# Designing a minibinder for an SMI1/KNR4 family protein

The target is an SMI1/KNR4 family protein from Pseudomonadota: MDLIERIIAKESGVPASPESIRLEEIKLGFPFPPDLKKIYLTVANGGIGPGYKLLGVKGGHTSDEGDSIAELYTLLNSADPEDPELKWPEGLIPFCHWGCAIYSCFDATKEEFPVVWYDPNMRESGEPVELMFSPHKNAFVDWLASWLDGKDLWGDRYTS

The starting minibinder, 63 residues long: SKEELLAAVEREIAKATDPELRARLIDERDKIKEYIAHGGKLGVRLVGQDIAAVIRASERRNQ

This is the structural model for those sequences.
């Protein structure tokens, strides 16, 4: 069974319009992973998935502060006057909140859209930015497949 | 401190009348405990801000 068909069998909601997806990609400056775009078009504008759910494009599921996926990325890319050395990695896009300020992110600068953990708890001001990020899945599709297979994605964080 | 954060979250759980808020706070409290148990470094300020956002979202829903 195709991954999208598996998602539809498990959860569904109100899809996004193609226009809202296009506008969100313009705002991001990067394309979505193909399977995420299919989810937005055919399954749900976020609000499904593990943890506190996939973020939607504008008009869909938001962060607790009301931000769409592109709005959150824009916020994270904004300069922080309380931590001026913090520079968000270009093209690293948060898409799923897990609590404790921790997100799953996909890397839009790579063709496989690998998934990394963003954990701001791992860094204090003045420390290297890379401390906040750790590899999780080699491709976005692997992250999706793990969720659909019923694997404990949250538990995967413990690599030692 | 981590202990003060957990105590504050427990107080918010006890106060919560909205079942959706209460369930979300319980889930996040449990994740905080699990994170600490696995040796995770916990930023009390950032997690506190995250919890505050959850509470504000509930207040907007219930106005």
């Amino acid at each position: 069974m195709d991954l999208i068909e598996r998602i539809i069998a498990k959860e569904s909601g109100v899809p996004a319009s193609p226009e809202s997806i296009r506008l969100e990609e313009i705002k991001l400056g990067f394309p979505f992973p193909p399977d995420l775009k299919k989810i937005y078009l055919t399954v749900a504008n976020g609000g499904i998935g593990p943890g506190y759910k996939l973020l939607g494009v504008k008009g869909g599921h938001t962060s607790d502060e009301g931000d769409s996926i592109a709005e959150l990325y824009t916020l994270l890319n904004s300069a922080d006057p309380e931590d001026p050395e913090l520079k968000w990695p270009e093209g690293l896009i948060p898409f799923c909140h897990w609590g404790c300020a921790i997100y799953s992110c996909f890397d839009a600068t790579k063709e496989e859209f690998p998934v990394v953990w963003y954990d701001p708890n791992m860094r204090e001001s003045g420390e290297p930015v890379e401390l906040m990020f750790s590899p999780h899945k080699n491709a976005f599709v692997d992250w999706l497949a793990s969720w659909l297979d019923g694997k404990d994605l949250w538990g995967d964080r413990y690599t030692s | 401190s981590k202990e003060e954060l957990l105590a504050a979250v427990e107080r918010e759980i006890a106060k919560a009348t909205d079942p959706e808020l209460r369930a979300r706070l319980i889930d996040e409290r449990d994740k905080i405990k699990e994170y600490i148990a696995h040796g995770g470094k916990l930023g009390v300020r950032l997690v506190g801000q995250d919890i505050a956002a959850v509470i504000r979202a509930s207040e907007r829903r219930n106005q």

Every structure and binding effect described here is a computed prediction, not a measurement.

## Helix 2 and the loop that follows

Q: In binder helix 2, D27 lies against target Y52 and hydrogen-bonds to it, while K31 bonds to the backbone of target W98 and rests on W154. Could D27G+K31R weaken the interaction?

A: Yes, it likely does, so the start remains the working design. G27 hardly reaches Y52, R31 keeps the lysine's partners and adds target C100, and binder D50 loses its bond to target H97. Glycine removes a side chain and may loosen the helix, but this step cannot separate the swaps.

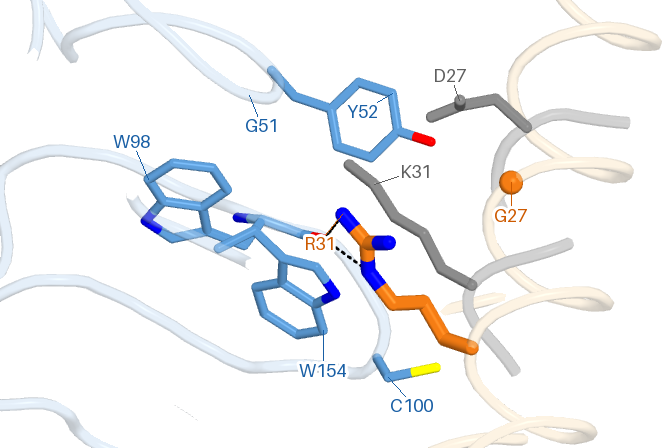
D27G+K31R, with old side chains in gray, new ones in orange and target residues, including Y52, W98 and W154, in blue. These views use one predicted model apiece and draw its polar contacts as dashes; the text goes by what most predictions agree on, which may be fewer bonds.

Q: G43, in the binder's loop, hydrogen-bonds through its backbone to target N121. Will G43N let the binder engage the target more strongly?

A: Yes, far more strongly by prediction, and G43N enters the working design. The backbone bond survives, and the new side chain settles against N121. Asparagine probably adds contact while tolerating the backbone shapes that glycine adopts in loops.

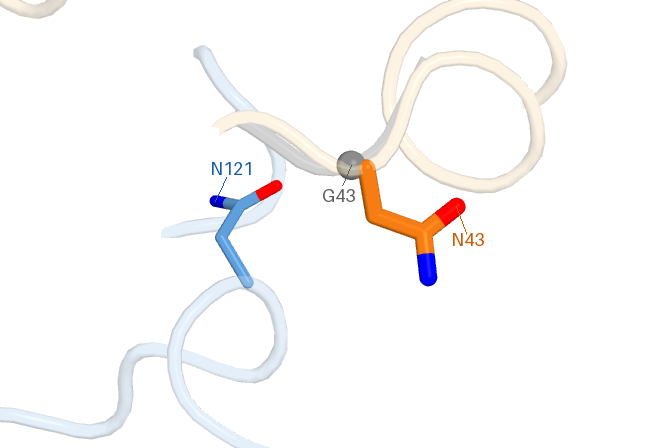
G43N beside target N121.

Q: I32, in binder helix 2, leans on target C100. Could you check whether I32K gives the target a stronger partner than the working design?

A: No, the predicted partner is much weaker. K32 only grazes C100, binder V47 loses that contact, and binder R24 and N43 lose hydrogen bonds to the target. A charged side chain probably suits this nonpolar spot poorly.

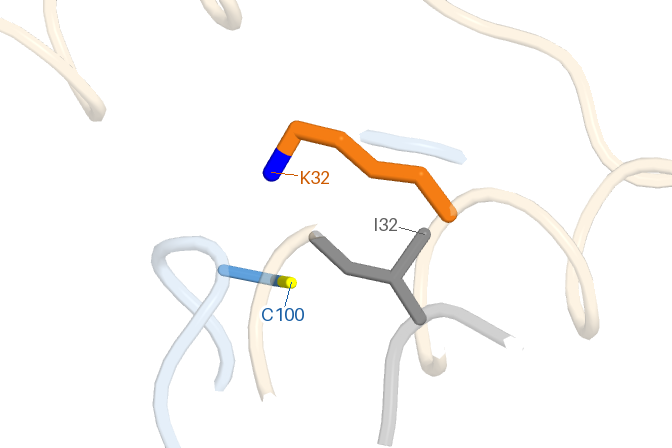
I32K beside target C100.

## Around the target's strand and acidic loop

Q: Binder R24, in helix 2, touches target Y52, pairs with D64 and bonds to H97. Binder D50, in helix 3, sits near target D64 and bonds to H97 and the A101 backbone. Could R24N+D50P weaken the interaction?

A: Yes, it likely weakens it severely. No reliable bound structure emerges, so there are no new contacts to read. Proline may disrupt helix 3, and asparagine cannot form the salt bridge; either could contribute.

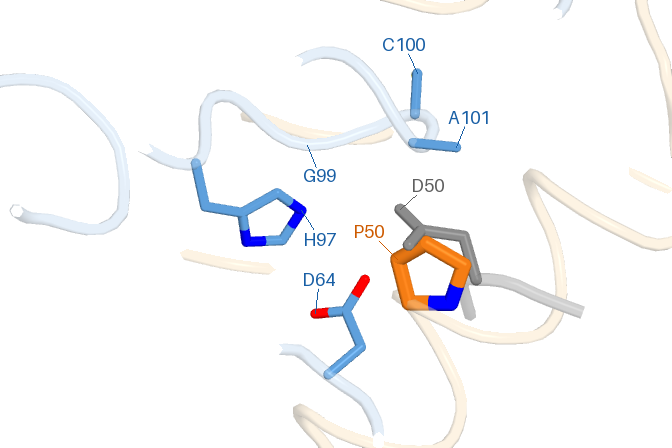
D50P with target D64, H97 and A101.

Q: Binder K31 donates a hydrogen bond to the target's W98 backbone and lies along W154. Will K31E make the binder engage more strongly?

A: No, predicted binding is far weaker. E31 still meets W154, but the backbone bond disappears. The likely reason is that glutamate cannot donate a hydrogen bond to a carbonyl oxygen as lysine does.

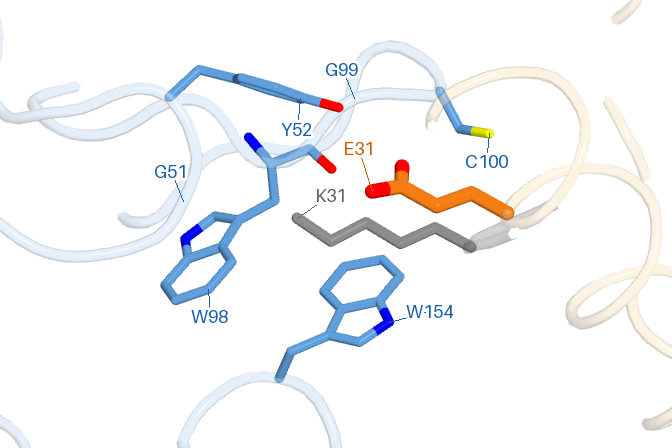
K31E with target W98 and W154.

Q: A57, in binder helix 3, touches target D64. Does A57G give the target a stronger partner?

A: No, it is modelled as equivalent, and alanine stays. G57 scarcely meets D64, while binder R60 gains contact with target E65. The alanine's methyl group seems to contribute little.

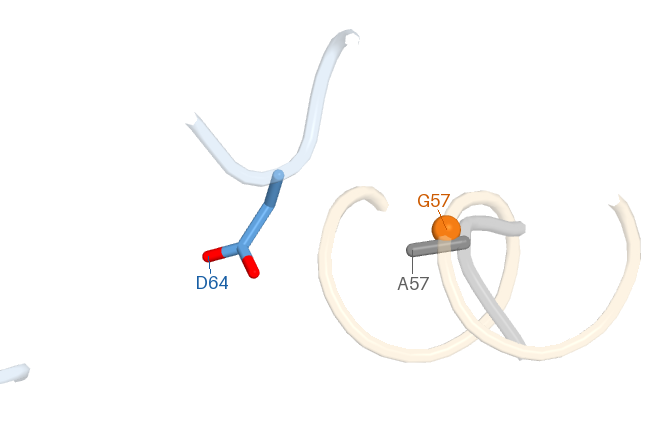
A57G beside target D64.

Q: Binder loop residue L42 just brushes target N121, and R60, in helix 3, bonds to the target's D64 backbone. Could L42E+R60M weaken the interaction?

A: Yes, a large loss is predicted. E42 makes a backbone bond to target E124, but M60 finds no lasting partner. Binder R24 and D50 lose their bonds to target H97, and binder N43 its bond to N121. The disturbance appears widespread and cannot be assigned to either swap.

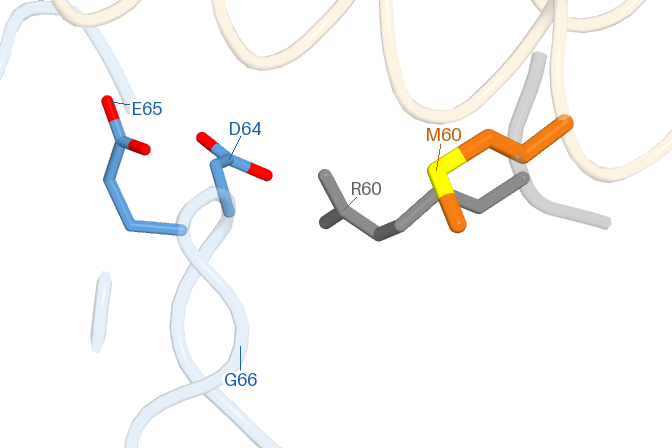
R60M with target D64, E65 and G66.

Q: Binder E28, in helix 2, covers target G99 and bonds to Y52 and the C100 backbone; binder A57 touches target D64. Will E28R+A57L tighten the binder's hold?

A: No, the hold should be about the same, and neither swap is kept. R28 forms a salt bridge with D64, bonds to Y52 and touches C100, while L57 still meets D64. Binder R24 and D50 lose their bonds to target H97 and A101 respectively, so gains and losses may cancel.

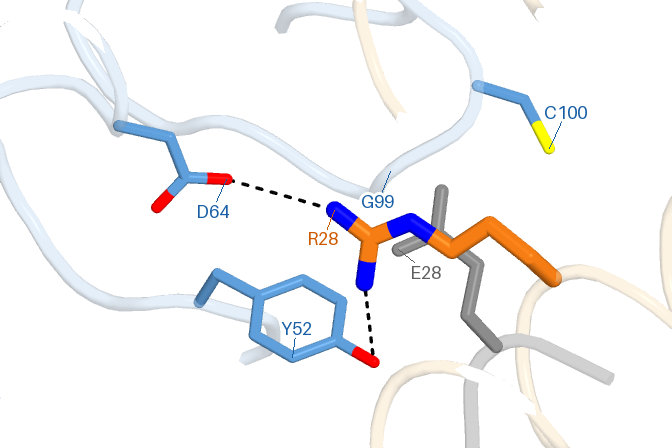
E28R with target Y52, D64, G99 and C100.

Q: Binder D50 bonds to target H97 and the A101 backbone, close to the like charge of target D64. Could you check whether D50Y makes a stronger partner?

A: No, it is computed to make a far weaker one. Y50 bonds to D64 and spreads over target G99, C100 and A101, but the aspartate's bonds vanish, and binder R24, D27 and V47 lose contacts. The ring probably crowds a site suited to a small hydrogen-bond acceptor.

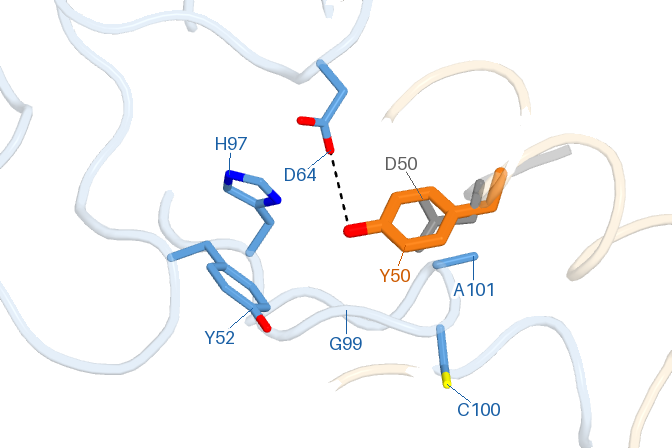
D50Y with target D64, H97, G99, C100 and A101.

## Along helix 3

Q: Binder L46, in helix 3, rests on target P120, while binder I36, in helix 2, has no regular contact with the target. Could I36L+L46R weaken the interaction?

A: Unlikely; it should stay similar, and the working design is unchanged. L36 remains uninvolved. R46 keeps P120, and both it and binder R45 form salt bridges with target D80. Such pairs may gain little because water already satisfies their charges.

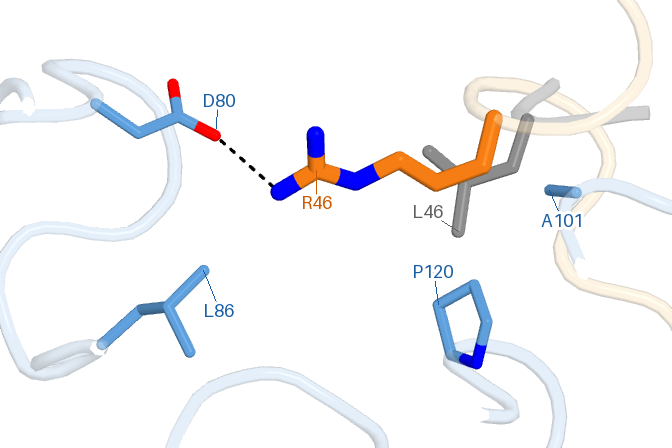
L46R with target D80 and P120.

Q: Binder A53, further along helix 3, touches target E65. Will A53N let the binder engage more strongly?

A: No, about as strongly by prediction, so alanine stays. N53 adds a hydrogen bond to E65, but binder R56 loses its salt bridge to that residue. This looks like an even trade.

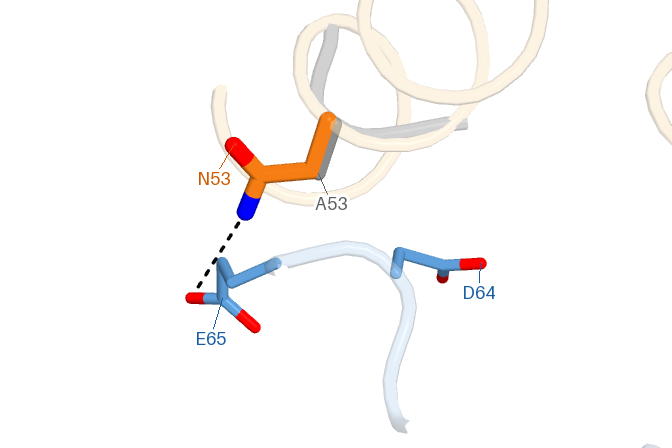
A53N with target D64 and E65.

## The face spanning target C100, I102, W154 and Y158

Q: Binder Y35, in helix 2, lies against target I102 and bonds to D119. Does Y35D give the target a stronger partner?

A: Yes, a stronger one is predicted, and Y35D joins the working design. D35 itself only skims target Y158. However, binder L42 now reaches target C100 and N121, and binder D50 gains a bond to the C100 backbone. Removing the ring may let these residues seat more closely.

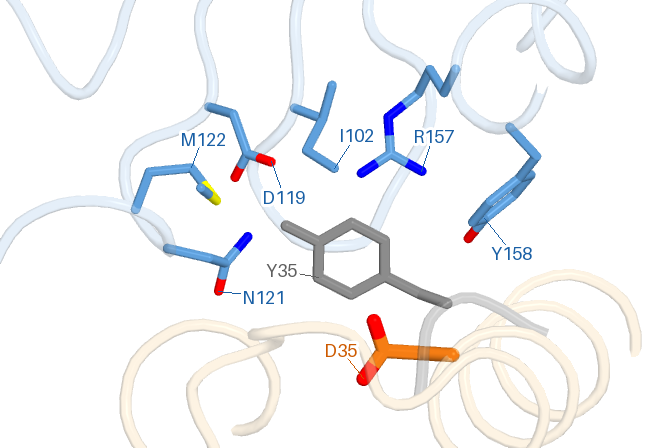
Y35D with target I102, D119, N121 and Y158.

Q: Binder K31 still bonds to the target's W98 backbone and touches W154. Could K31M weaken the interaction?

A: Yes, it likely weakens it greatly. M31 touches target W98, G99, C100 and W154 but makes no hydrogen bond, and binder D50 loses its bond to target H97. Broader nonpolar contact apparently cannot replace lysine's charged tip.

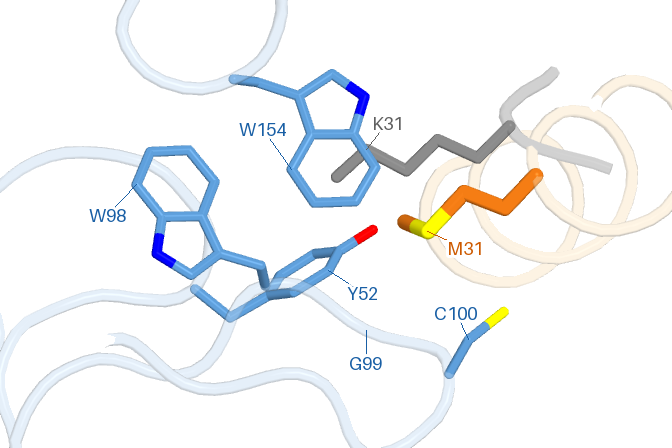
K31M with target W98, G99, C100 and W154.

Q: Binder D50 now nestles against target C100 and A101, bonding to their backbones and to H97. Will D50F let the binder engage more strongly?

A: No, far less strongly in the prediction, which yields no trustworthy arrangement of the complex. Phenylalanine is bulky like the earlier tyrosine and cannot make aspartate's hydrogen bonds, a plausible explanation for the loss.

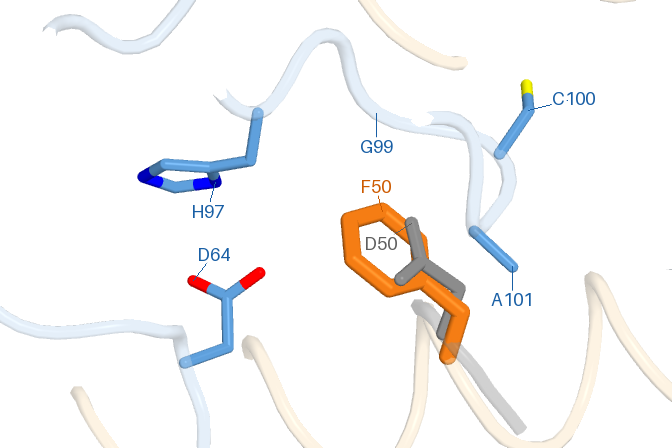
D50F with target H97, C100 and A101.

Q: Binder H38, late in helix 2, rests against target Y158. Could you check whether H38Q gives the target a stronger partner?

A: No, a much weaker one is expected. The variant cannot be placed on the target with confidence, so its contacts offer no explanation. Perhaps the flat histidine ring fits against tyrosine in a way that flexible glutamine cannot.

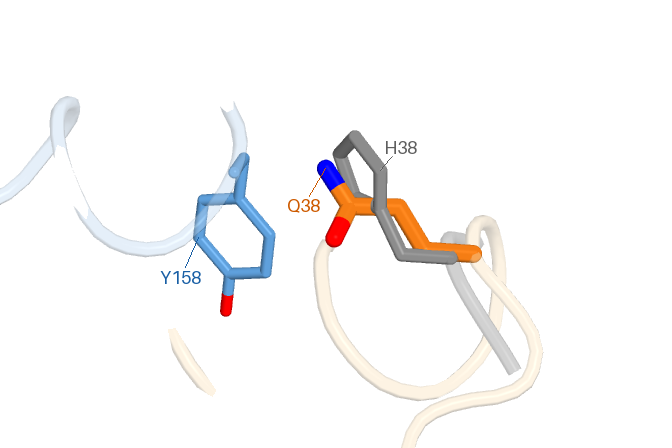
H38Q beside target Y158, with the variant laid onto the earlier design's pose.

Q: Binder K31, bonded to the target's W98 backbone and touching W154, earlier became arginine together with D27G. Could K31R alone weaken the interaction?

A: Yes, the predicted loss is large. R31 keeps both partners and adds target Y52 and C100, while binder D50 loses its close fit against target A101. These contacts hardly explain so large a drop, though arginine's broader tip may fit less well.

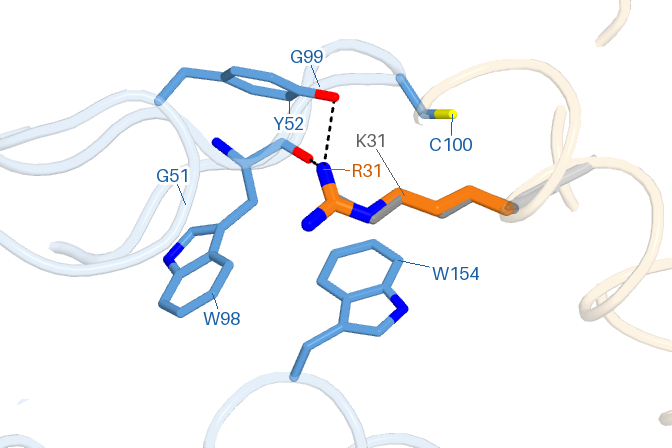
K31R with target Y52, W98, C100 and W154.

## The binder's loop and helix 3

Q: Binder loop residue L42 touches target C100 and N121, while binder V54, in helix 3, hardly reaches target D64. Will L42Y+V54L let the binder engage more strongly?

A: Yes, predicted binding is stronger, and both swaps are carried forward. Y42 keeps the leucine's partners and adds target I102, which binder Y35 once touched. L54 remains marginal, and binder D50 no longer sits close to the like charge of D64. Fuller packing and less repulsion may both help, but neither swap is tested alone.

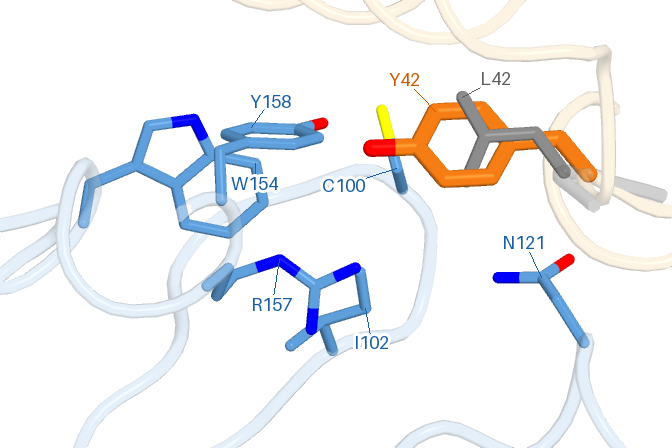
L42Y with target C100, I102 and N121.

Q: Binder A53 still touches target E65. Does A53N make a stronger partner in this setting?

A: No, the computed partner is equivalent, and the swap is left out. N53 touches E65 much as alanine does, this time without a hydrogen bond. The position seems to accept either residue.

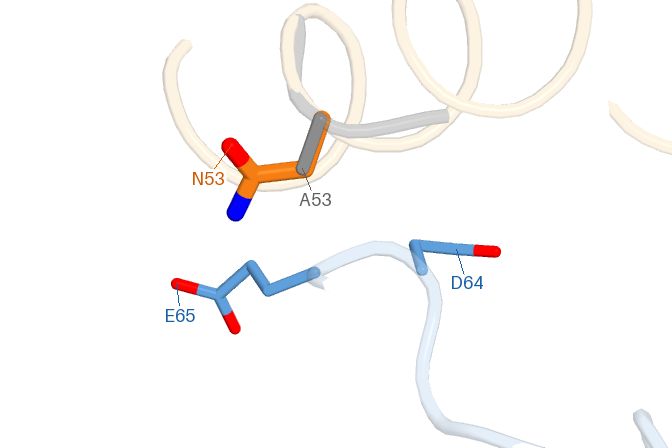
A53N beside target D64 and E65.

Q: Binder L54 makes only glancing contact with target D64. Could L54E weaken the interaction?

A: Unlikely; it should stay similar, and leucine is retained. E54 now lies against D64, binder D50 is again near that negative charge, and binder A53 loses touch with target E65. Added contact may offset the repulsion, or water may screen it.

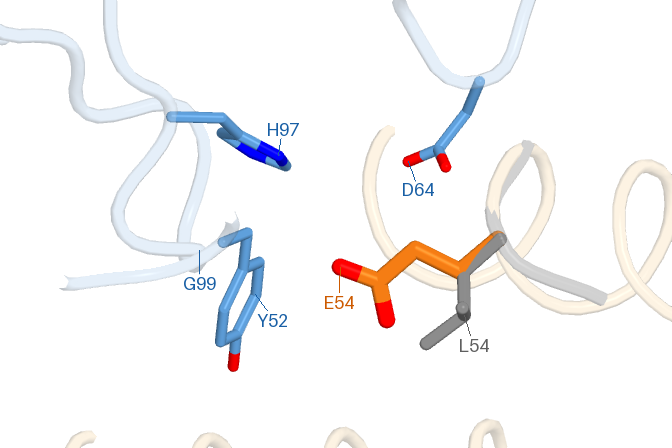
L54E with target Y52, D64, H97 and G99.

## The whole interface

The best design of the series carries Y35D+L42Y+G43N+V54L. Its interface is confidently modelled, and it is predicted to bind far better than the start.

Its sequence: SKEELLAAVEREIAKATDPELRARLIDERDKIKEDIAHGGKYNVRLVGQDIAALIRASERRNQ

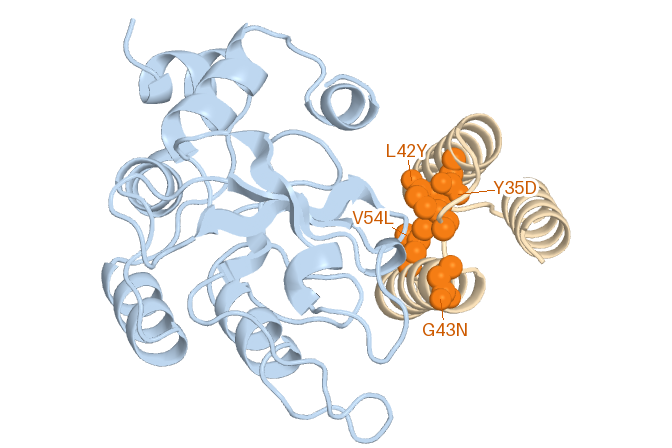
The final complex, with the target in pale blue, the binder in pale orange and side chains that differ from the start as orange spheres.

The predictions favor a binder that hydrogen-bonds precisely to the target's stretch from H97 to A101. Binder position 31 calls for lysine, which reaches the W98 backbone while lying against target W154; glutamate, methionine and even arginine fare far worse. Binder position 50 calls for a small acceptor, aspartate, facing target H97 and the C100 and A101 backbones. Avoid aromatic rings there, and probably proline, which appears only in a paired swap.

Around those bonds, the predictions favor close packing: nonpolar I32 rather than lysine, H38 against target Y158, and N43 rather than glycine beside target N121. Aspartate is preferred to tyrosine at binder position 35, and on that background Y42, reaching target C100 and I102, is favored together with L54. Binder R24, D27 and R60 are sensible to keep for their contacts with target Y52 or D64, although the evidence comes only from paired swaps.

Binder positions 28, 36, 46, 53, 54 and 57 appear more tolerant, though some change only in pairs. New salt bridges or hydrogen bonds from this group to the target's acidic residues bring no predicted gain. Above all, the predictions favor preserving the fit of binder K31 and D50 over adding contacts at their expense.